# Side-chain changes at a minibinder interface with a DUF3805 protein

A phenylalanine on a β-strand, with tyrosines and small polar residues nearby, marks the binding site on this target, a DUF3805 domain-containing protein from unclassified candidate division Zixibacteria. The binder is a 75-residue miniprotein.

Target sequence: MITKGDYKLKPYISPCGWYSIHLPENWVVEEDVSLISIYNPLKRVGTLQISVYSVPQDQEPDLVEELAKYLIYRVKIRSKSDLISKIKKEANCAFYEVFTEGHRYFSYWMFFKNYKLFFITYGCAADDFGQEIEIIDQILNSLEVP

Starting binder sequence: MKIVLFNSGINVFDNETGERVSFEELKAEVLEAEQDGNYFMFTVRKGGKEYDIFYRAWEEKSLEEALKLLEEALS

The predicted pose of the binder on its target:
């Protein structure tokens, strides 16, 4: 199916069938047990990575807290209250983005649906920020959880 | 066991790139371990490189229990 003139998007079903996305035909998916890595092999800009975890049916994760715990450890943010104020929460999705001291850009999503917690990350060089914003948004908006 | 560990919220990070990498059954030395509630953070060394492992448990676990699971998965 063609949804944009620059890209022909095709459906991709995750290894265990837990979710599906649409992504450009010429993009690579590297599959592993619980992590997939998605990127354009012809023009290396950034990498989109998706992991998904089962959550026990008697629990509902606090998406802001889940994302904050990861960010405190990995992104060297020293104040939890400052971090929480910068995490954007909409419905079932928490989002954070940062330009690191290592000249990298990262964006992070946590979302929860049908007892599955998704941890989605995108990274690229800071100088390349924005080049893939539109297509990454299209891929993520196509995500379905049966 | 390894499927359960991966499905319980484990993330492995390459400390040089900051990117997430696949977790495999490979011998690695655990250098550091710490716990914050149901979150566990490990630093491991394999082949001269260091990796951070972030593990989110959905049931209560001691650090010792989490280390046993990690060491079994790494062996």
């Amino acid at each position: 199916m063609i949804t944009k003139g620059d890209y022909k998007l095709k459906p991709y079903i995750s290894p265990c069938g837990w979710y599906s996305i649409h992504l450009p035909e010429n993009w690579v998916v590297e599959e592993d047990v619980s992590l997939i890595s998605i990127y354009n092999p012809l023009k290396r800009v950034g990498t989109l990575q998706i992991s998904v975890y089962s959550v026990p049916q008697d629990q509902e994760p606090d998406l802001v807290e889940e994302l904050a715990k990861y960010l405190i450890y990995r992104v060297k943010i020293r104040s939890k209250s400052d971090l929480i104020s910068k995490i954007k929460k909409e419905a079932n999705c928490a989002f954070y983005e940062v330009f690191t001291e290592g000249h990298r850009y990262f964006s992070y999503w946590m979302f929860f649906k049908n007892y599955k917690l998704f941890f989605i990350t995108y990274g690229c060089a800071a100088d390349d920020f924005g080049q893939e914003i539109e297509i990454i948004d299209q891929i993520l908006n196509s995500l379905e959880v049966p | 066991m390894k499927i359960v560990l991966f499905n319980s919220g484990i993330n492995v990070f390459d400390n040089e790139t900051g990117e997430r990498v696949s977790f495999e059954e490979l011998k690695a030395e655990v250098l550091e371990a710490e716990q914050d509630g149901n979150y566990f953070m490990f630093t491991v060394r394999k082949g001269g490189k260091e990796y951070d492992i972030f593990y989110r448990a959905w049931e209560e676990k001691s650090l010792e229990e989490a280390l046993k699971l990690l060491e079994e998965a790494l062996s």

All structures and effects on binding are computed rather than measured, reflecting how a structure prediction model judges the interface. Each variant is made from, and compared with, the working design, meaning the best one so far. Changes always refer to the binder, and target residues are identified as such.

## The aromatic rim and the loop at position 19

Variant p.Glu19Arg/p.Phe54Met/p.Trp58Tyr ranks lower than the starting design. Originally, Glu19 forms a salt bridge with target Arg104, Phe54 lies against target Lys69 and Tyr70, and Trp58 covers target Val55, Pro56 and Leu117. The variant cannot be placed reliably, so its contacts are unknown. Repulsion between arginines and a smaller aromatic surface are both plausible causes.

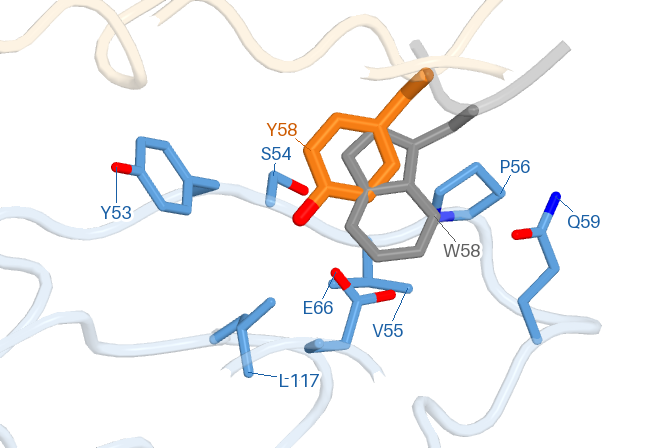
The p.Trp58Tyr change near target Val55, Pro56 and Leu117, with the old side chain gray, the new one orange and target residues blue. Here and below, any dashes link polar atoms that lie close in one sampled model; the discussion ignores those that don't recur across predictions.

The predicted effect of p.Phe13Arg/p.Val21Ile/p.Tyr39Phe is negative. In the starting design, Phe13 rests on target Arg74, Val21 grazes target Leu35, and Tyr39 hydrogen-bonds to target Glu66. No dependable complex emerges, perhaps because Arg13 would face a like charge and Phe39 lacks the bonding hydroxyl.

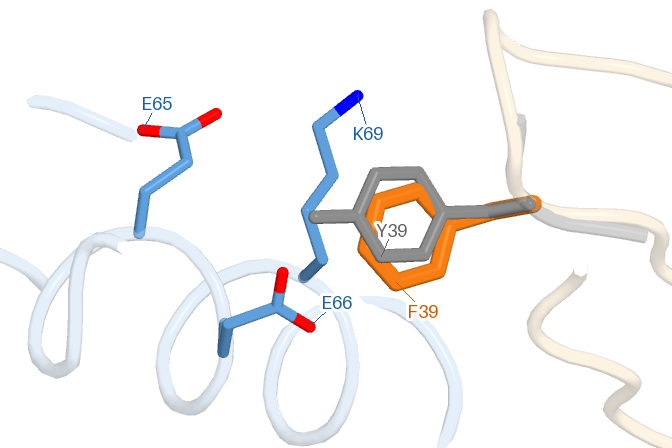
The p.Tyr39Phe change beside target Glu65, Glu66 and Lys69.

On its own, p.Met41Phe is predicted to be harmless but no improvement, and the starting design stays. Either side chain lies against target Tyr73. Contacts appear elsewhere, including Phe13 with target Phe119 and a hydrogen bond from Glu34 to target Tyr73, without appreciably moving the rank.

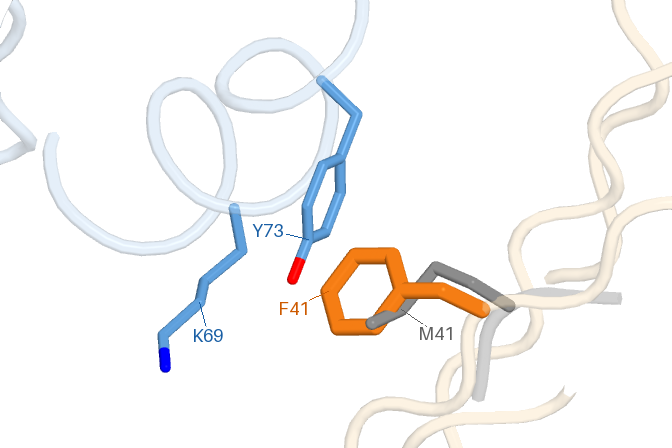
The p.Met41Phe change beside target Lys69 and Tyr73.

With p.Glu19Phe/p.Met41Phe/p.Leu67Glu, predicted affinity rises sharply, and all three changes enter the working design. Position 19 trades its salt bridge with target Arg104 for packing against target Thr47, Phe106 and Gly123. Phe41 again meets target Tyr73, and position 67 has no persistent target contact before or after. Because p.Met41Phe alone is neutral, Phe19 is the likeliest contributor: burying a ring often yields more than an exposed ion pair does. Its effect is not, however, separated from that of Glu67.

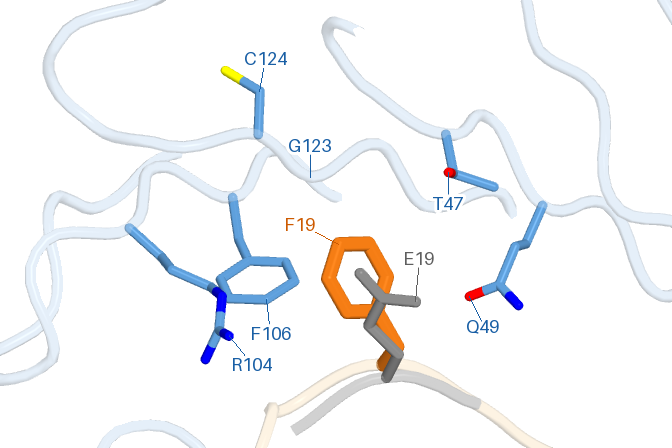
The p.Glu19Phe change among target Thr47, Arg104, Phe106 and Gly123.

## The target sheet and its neighboring loop

Variant p.Arg20Trp/p.Phe23Met/p.Asp36Glu ranks far lower than the working design. Arg20 lies across target Leu35, Gln49, Phe119 and Thr121, hydrogen-bonding to the target backbone at Gln49 and Phe119 and to target Ser51 and Thr121. Trp20 keeps some packing, its own backbone bond to target Gln49 and the bond to target Thr121, but loses the other hydrogen bonds. Position 23 remains marginal and Glu36 preserves the salt bridge to target Lys69, so the broken arginine network is the probable cause.

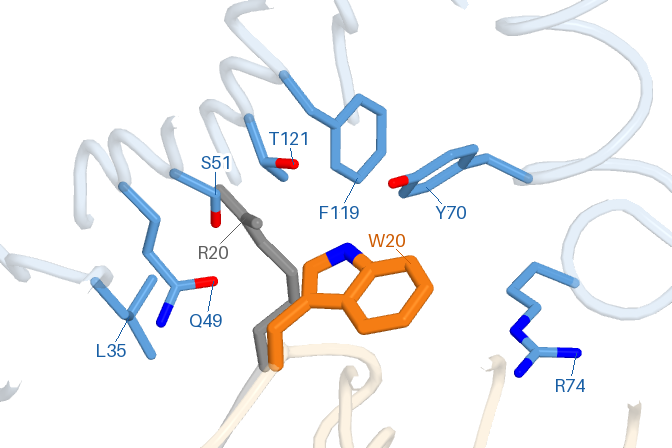
The p.Arg20Trp change among target Gln49, Ser51, Arg74, Phe119 and Thr121.

For p.Asp14Arg/p.Asn15Glu/p.Arg20Ala, predicted affinity falls steeply. Beforehand, Asp14 only brushes target Arg74, while Asn15 hydrogen-bonds to it. The variant has no trustworthy placement. Alanine cannot reach the partners of Arg20, a likely cost, although the other changes may add to it.

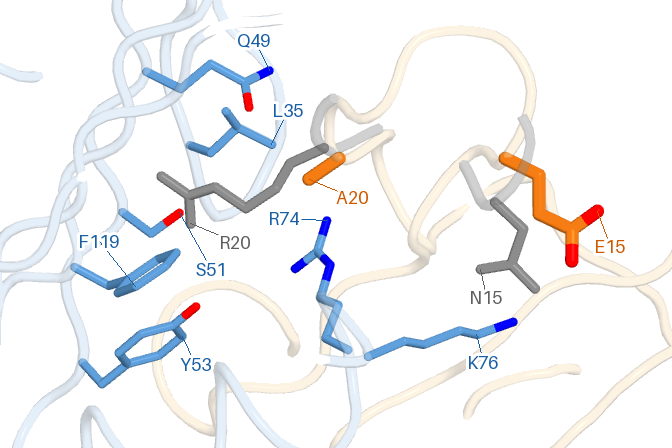
The p.Arg20Ala and p.Asn15Glu changes with target Gln49, Ser51, Arg74 and Phe119.

The combination p.Ser22Met/p.Tyr39Asn/p.Phe54Glu is predicted to be very harmful. In the working design, Ser22 hydrogen-bonds to the target loop at Val33 and Ser34, Tyr39 engages target Glu66 and Lys69, and Phe54 sits against target Tyr70. The new arrangement is uncertain, but methionine may crowd the loop while the two polar replacements remove aromatic packing.

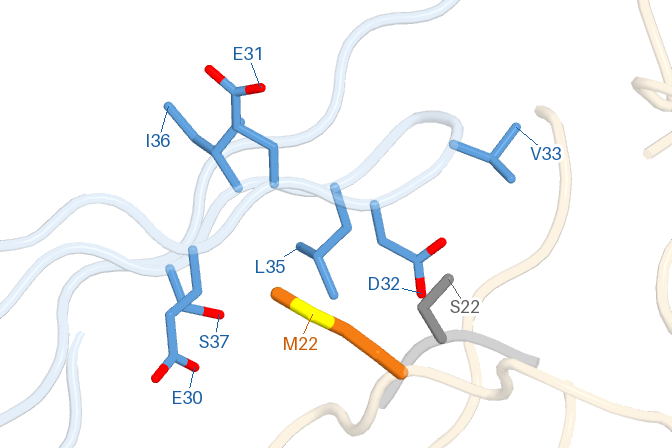
The p.Ser22Met change beside target Asp32, Val33 and Leu35.

Variant p.Asn11Tyr/p.Arg20Tyr/p.Ser22Asp has a strongly negative predicted effect. Tyr11 replaces a hydrogen bond to target Tyr53 with packing. Tyr20 still touches target Leu35 and Phe119, but its side chain bonds to target Tyr70 instead of the sheet. Asp22 loses the serine's hydrogen bonds and sits against target Asp32, a like charge. The salt bridge from Asp52 to target Arg74 also disappears. Added rings apparently do not compensate for these polar losses.

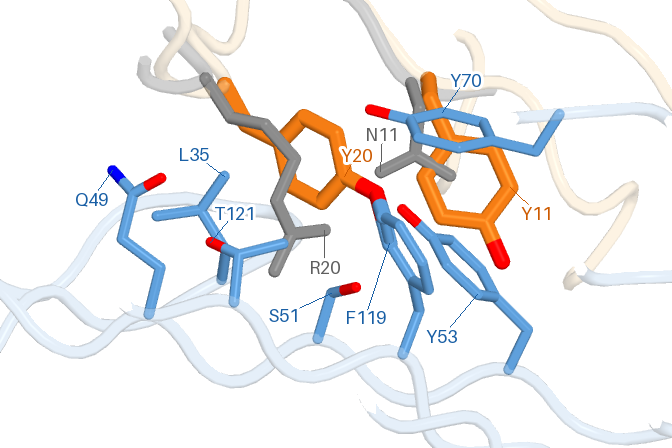
The p.Arg20Tyr and p.Asn11Tyr changes among target Leu35, Tyr53, Tyr70 and Phe119.

The single change p.Asn11Val leaves the rank essentially unchanged and is not adopted here. Valine gives up the hydrogen bond to target Tyr53, keeps contact with target Phe119 and adds target Tyr70. Elsewhere, Arg56 parts from target Tyr70 and Trp58 from target Leu117, so gains and losses may cancel.

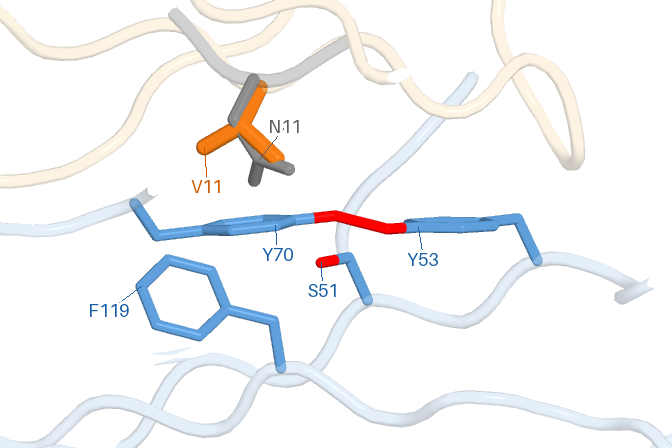
The p.Asn11Val change among target Tyr53, Tyr70 and Phe119.

## The periphery and the central aromatic patch

Variant p.Ser62Ala ranks higher and becomes the working design. Neither residue at this helical position makes a lasting target contact. Nearby, however, Trp58 gains packing with target Pro61 and Glu66, and Glu59 with target Pro56, while Ser22 loses its bond to target Val33 and Arg56 its contact with target Tyr70. Alanine favors helices more than serine does and may help seat the preceding loop, an indirect effect that the contacts cannot establish.

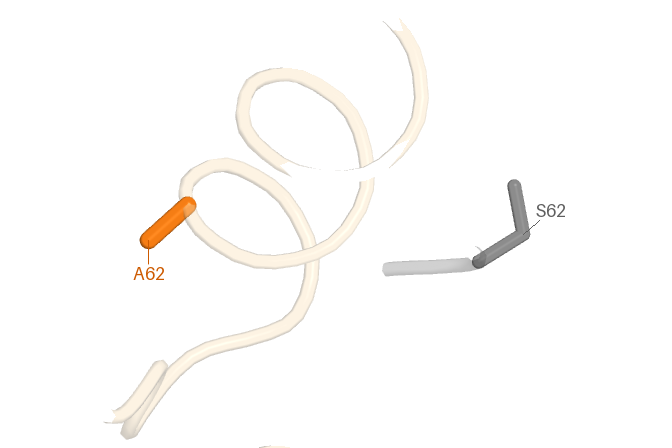
The p.Ser62Ala change, with the old binder laid onto the new pose and no target residue close enough to draw.

Predicted affinity falls markedly with p.Asn11Phe/p.Ser22Asn/p.Glu34Leu. In the working design, Asn11 now lies against target Tyr70 and Phe119, Ser22 bonds to target Ser34, and Glu34 bonds to target Tyr73. The variant finds no convincing binding mode. Extra bulk at positions 11 and 22, or the missing carboxylate at 34, could be responsible.

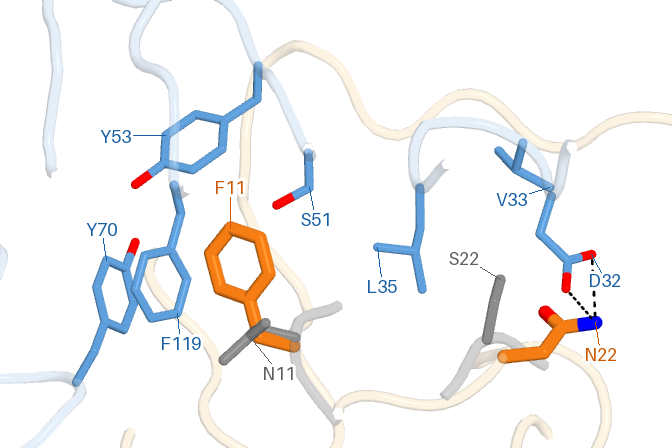
The p.Asn11Phe and p.Ser22Asn changes with target Asp32, Leu35, Tyr53, Tyr70 and Phe119.

The predicted effect of p.Asp36Leu is neutral, and Asp36 is retained. Leucine forfeits the salt bridge to target Lys69 and only skims target Tyr73, suggesting that this ion pair contributes little.

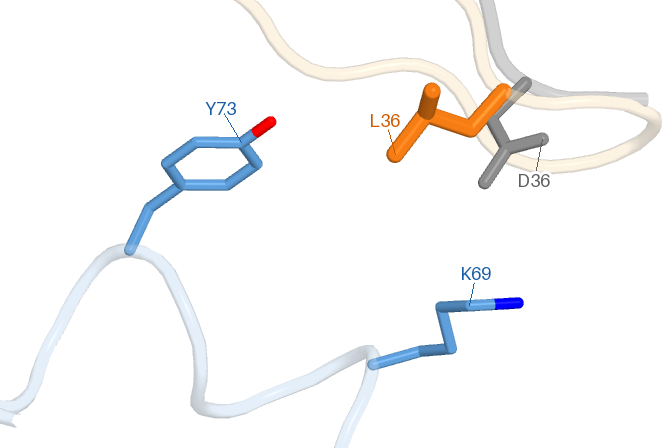
The p.Asp36Leu change near target Lys69 and Tyr73.

Variant p.Gly9Asn/p.Arg20Lys/p.Glu34Ala ranks much lower. Before the changes, Gly9 lightly touches target Tyr53, Arg20 holds its network on the target sheet, and Glu34 bonds to target Tyr73. The new contacts cannot be assigned with confidence. Lysine keeps the charge but lacks arginine's flat array of hydrogen-bond donors, so geometry may matter here, though the other two changes could also explain the drop.

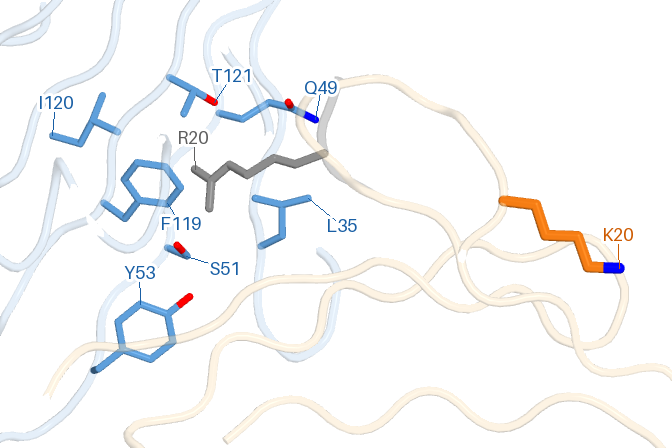
The p.Arg20Lys change, laid onto the earlier design's pose, among target Gln49, Ser51, Phe119 and Thr121.

Together, p.Asn11Lys/p.Gly18Glu/p.Glu59Asn are predicted to be highly harmful. Asn11 had contacted target Tyr70 and Phe119, Gly18 had bordered target Arg74 and Phe106, and Glu59 had met target Pro56. Without a reliable model of the complex, explanations are tentative: lysine would bring a charge into an aromatic patch, and replacing glycine could strain the loop leading to Phe19 and Arg20.

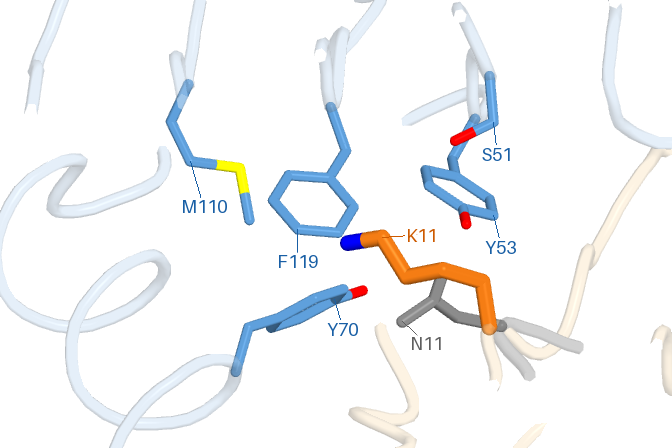
The p.Asn11Lys change, laid onto the earlier design's pose, near target Tyr53, Tyr70 and Phe119.

Variant p.Gly9Pro/p.Asn11Val/p.Glu65Lys has a positive predicted effect and is carried forward. Pro9 turns a glancing contact with target Tyr53 into packing, and Val11 reaches the same ring as well as target Tyr70 and Phe119. Position 65 makes no stable target contact in either form. Since p.Asn11Val alone is neutral in an earlier background, the gain may come from proline or its pairing with valine, although a role for Lys65 is not excluded.

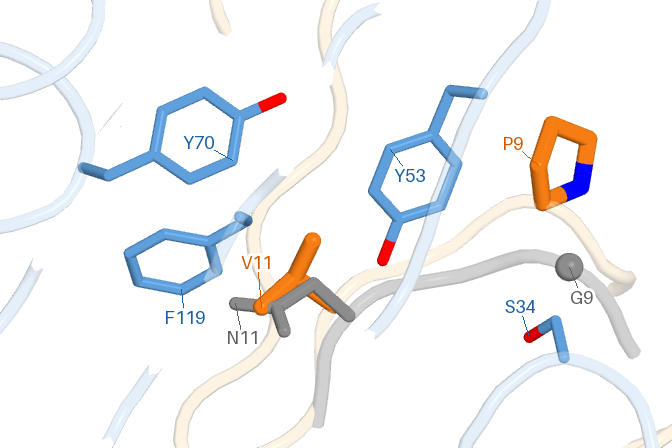
The p.Asn11Val and p.Gly9Pro changes beside target Tyr53, Tyr70 and Phe119.

With p.Tyr39Thr, predicted affinity holds about level, and the working design keeps Tyr39. Threonine stays against target Lys69 but loses the hydrogen bond and packing with target Glu66, while Asp36 switches its salt bridge from target Lys69 to target Lys80. The tyrosine's hydrogen bond thus appears dispensable, making its loss a weaker explanation for the earlier variant containing p.Tyr39Phe.

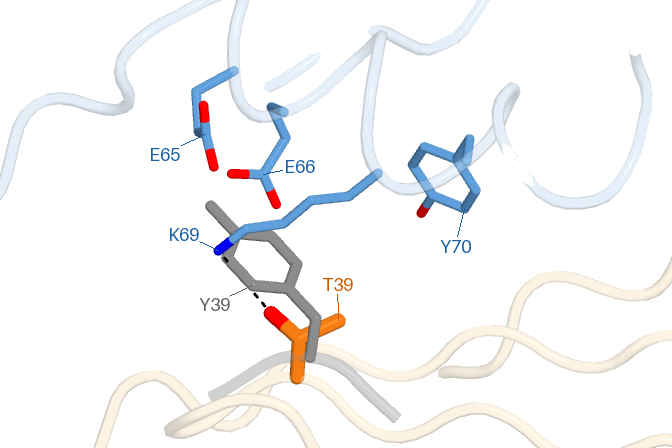
The p.Tyr39Thr change beside target Glu66, Lys69 and Tyr70.

## The interface as a whole

The best design carries p.Gly9Pro/p.Asn11Val/p.Glu19Phe/p.Met41Phe/p.Ser62Ala/p.Glu65Lys/p.Leu67Glu. It ranks far higher than the starting design, and its interface is predicted with confidence.

Final binder sequence: MKIVLFNSPIVVFDNETGFRVSFEELKAEVLEAEQDGNYFFFTVRKGGKEYDIFYRAWEEKALEKAEKLLEEALS

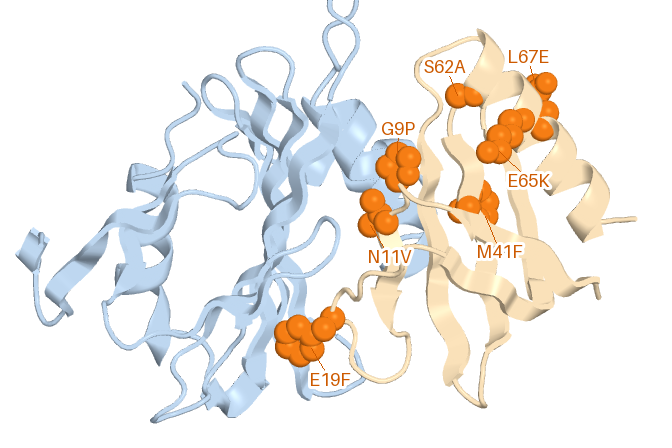
The whole final complex, with the target pale blue, the binder pale orange and side chains that differ from the start as orange spheres.

The predictions favor arginine at binder position 20, hydrogen-bonded to target Gln49, Ser51, Phe119 and Thr121. Every variant replacing it ranks far lower, although each also carries other changes. Beside it, they favor phenylalanine at 19 against target Thr47, Phe106 and Gly123. Compact nonpolar residues, proline at 9 with valine at 11, suit the patch formed by target Tyr53, Tyr70 and Phe119.

Along the target helix, the favored design places Phe13 and Asp52 against target Arg74, Phe54 against target Tyr70, and Glu34 and Phe41 against target Tyr73, with methionine serving about equally at 41. Trp58 covers the target loop around Pro56, possibly aided by alanine at 62. Positions 36 and 39 tolerate losing their polar bonds.

The combinations that the predictions disfavor suggest avoiding bulky or charged residues at 11, larger replacements for serine at 22, loss of the ring at 54 or the carboxylate at 34, and new positive charges facing target Arg74 or Arg104.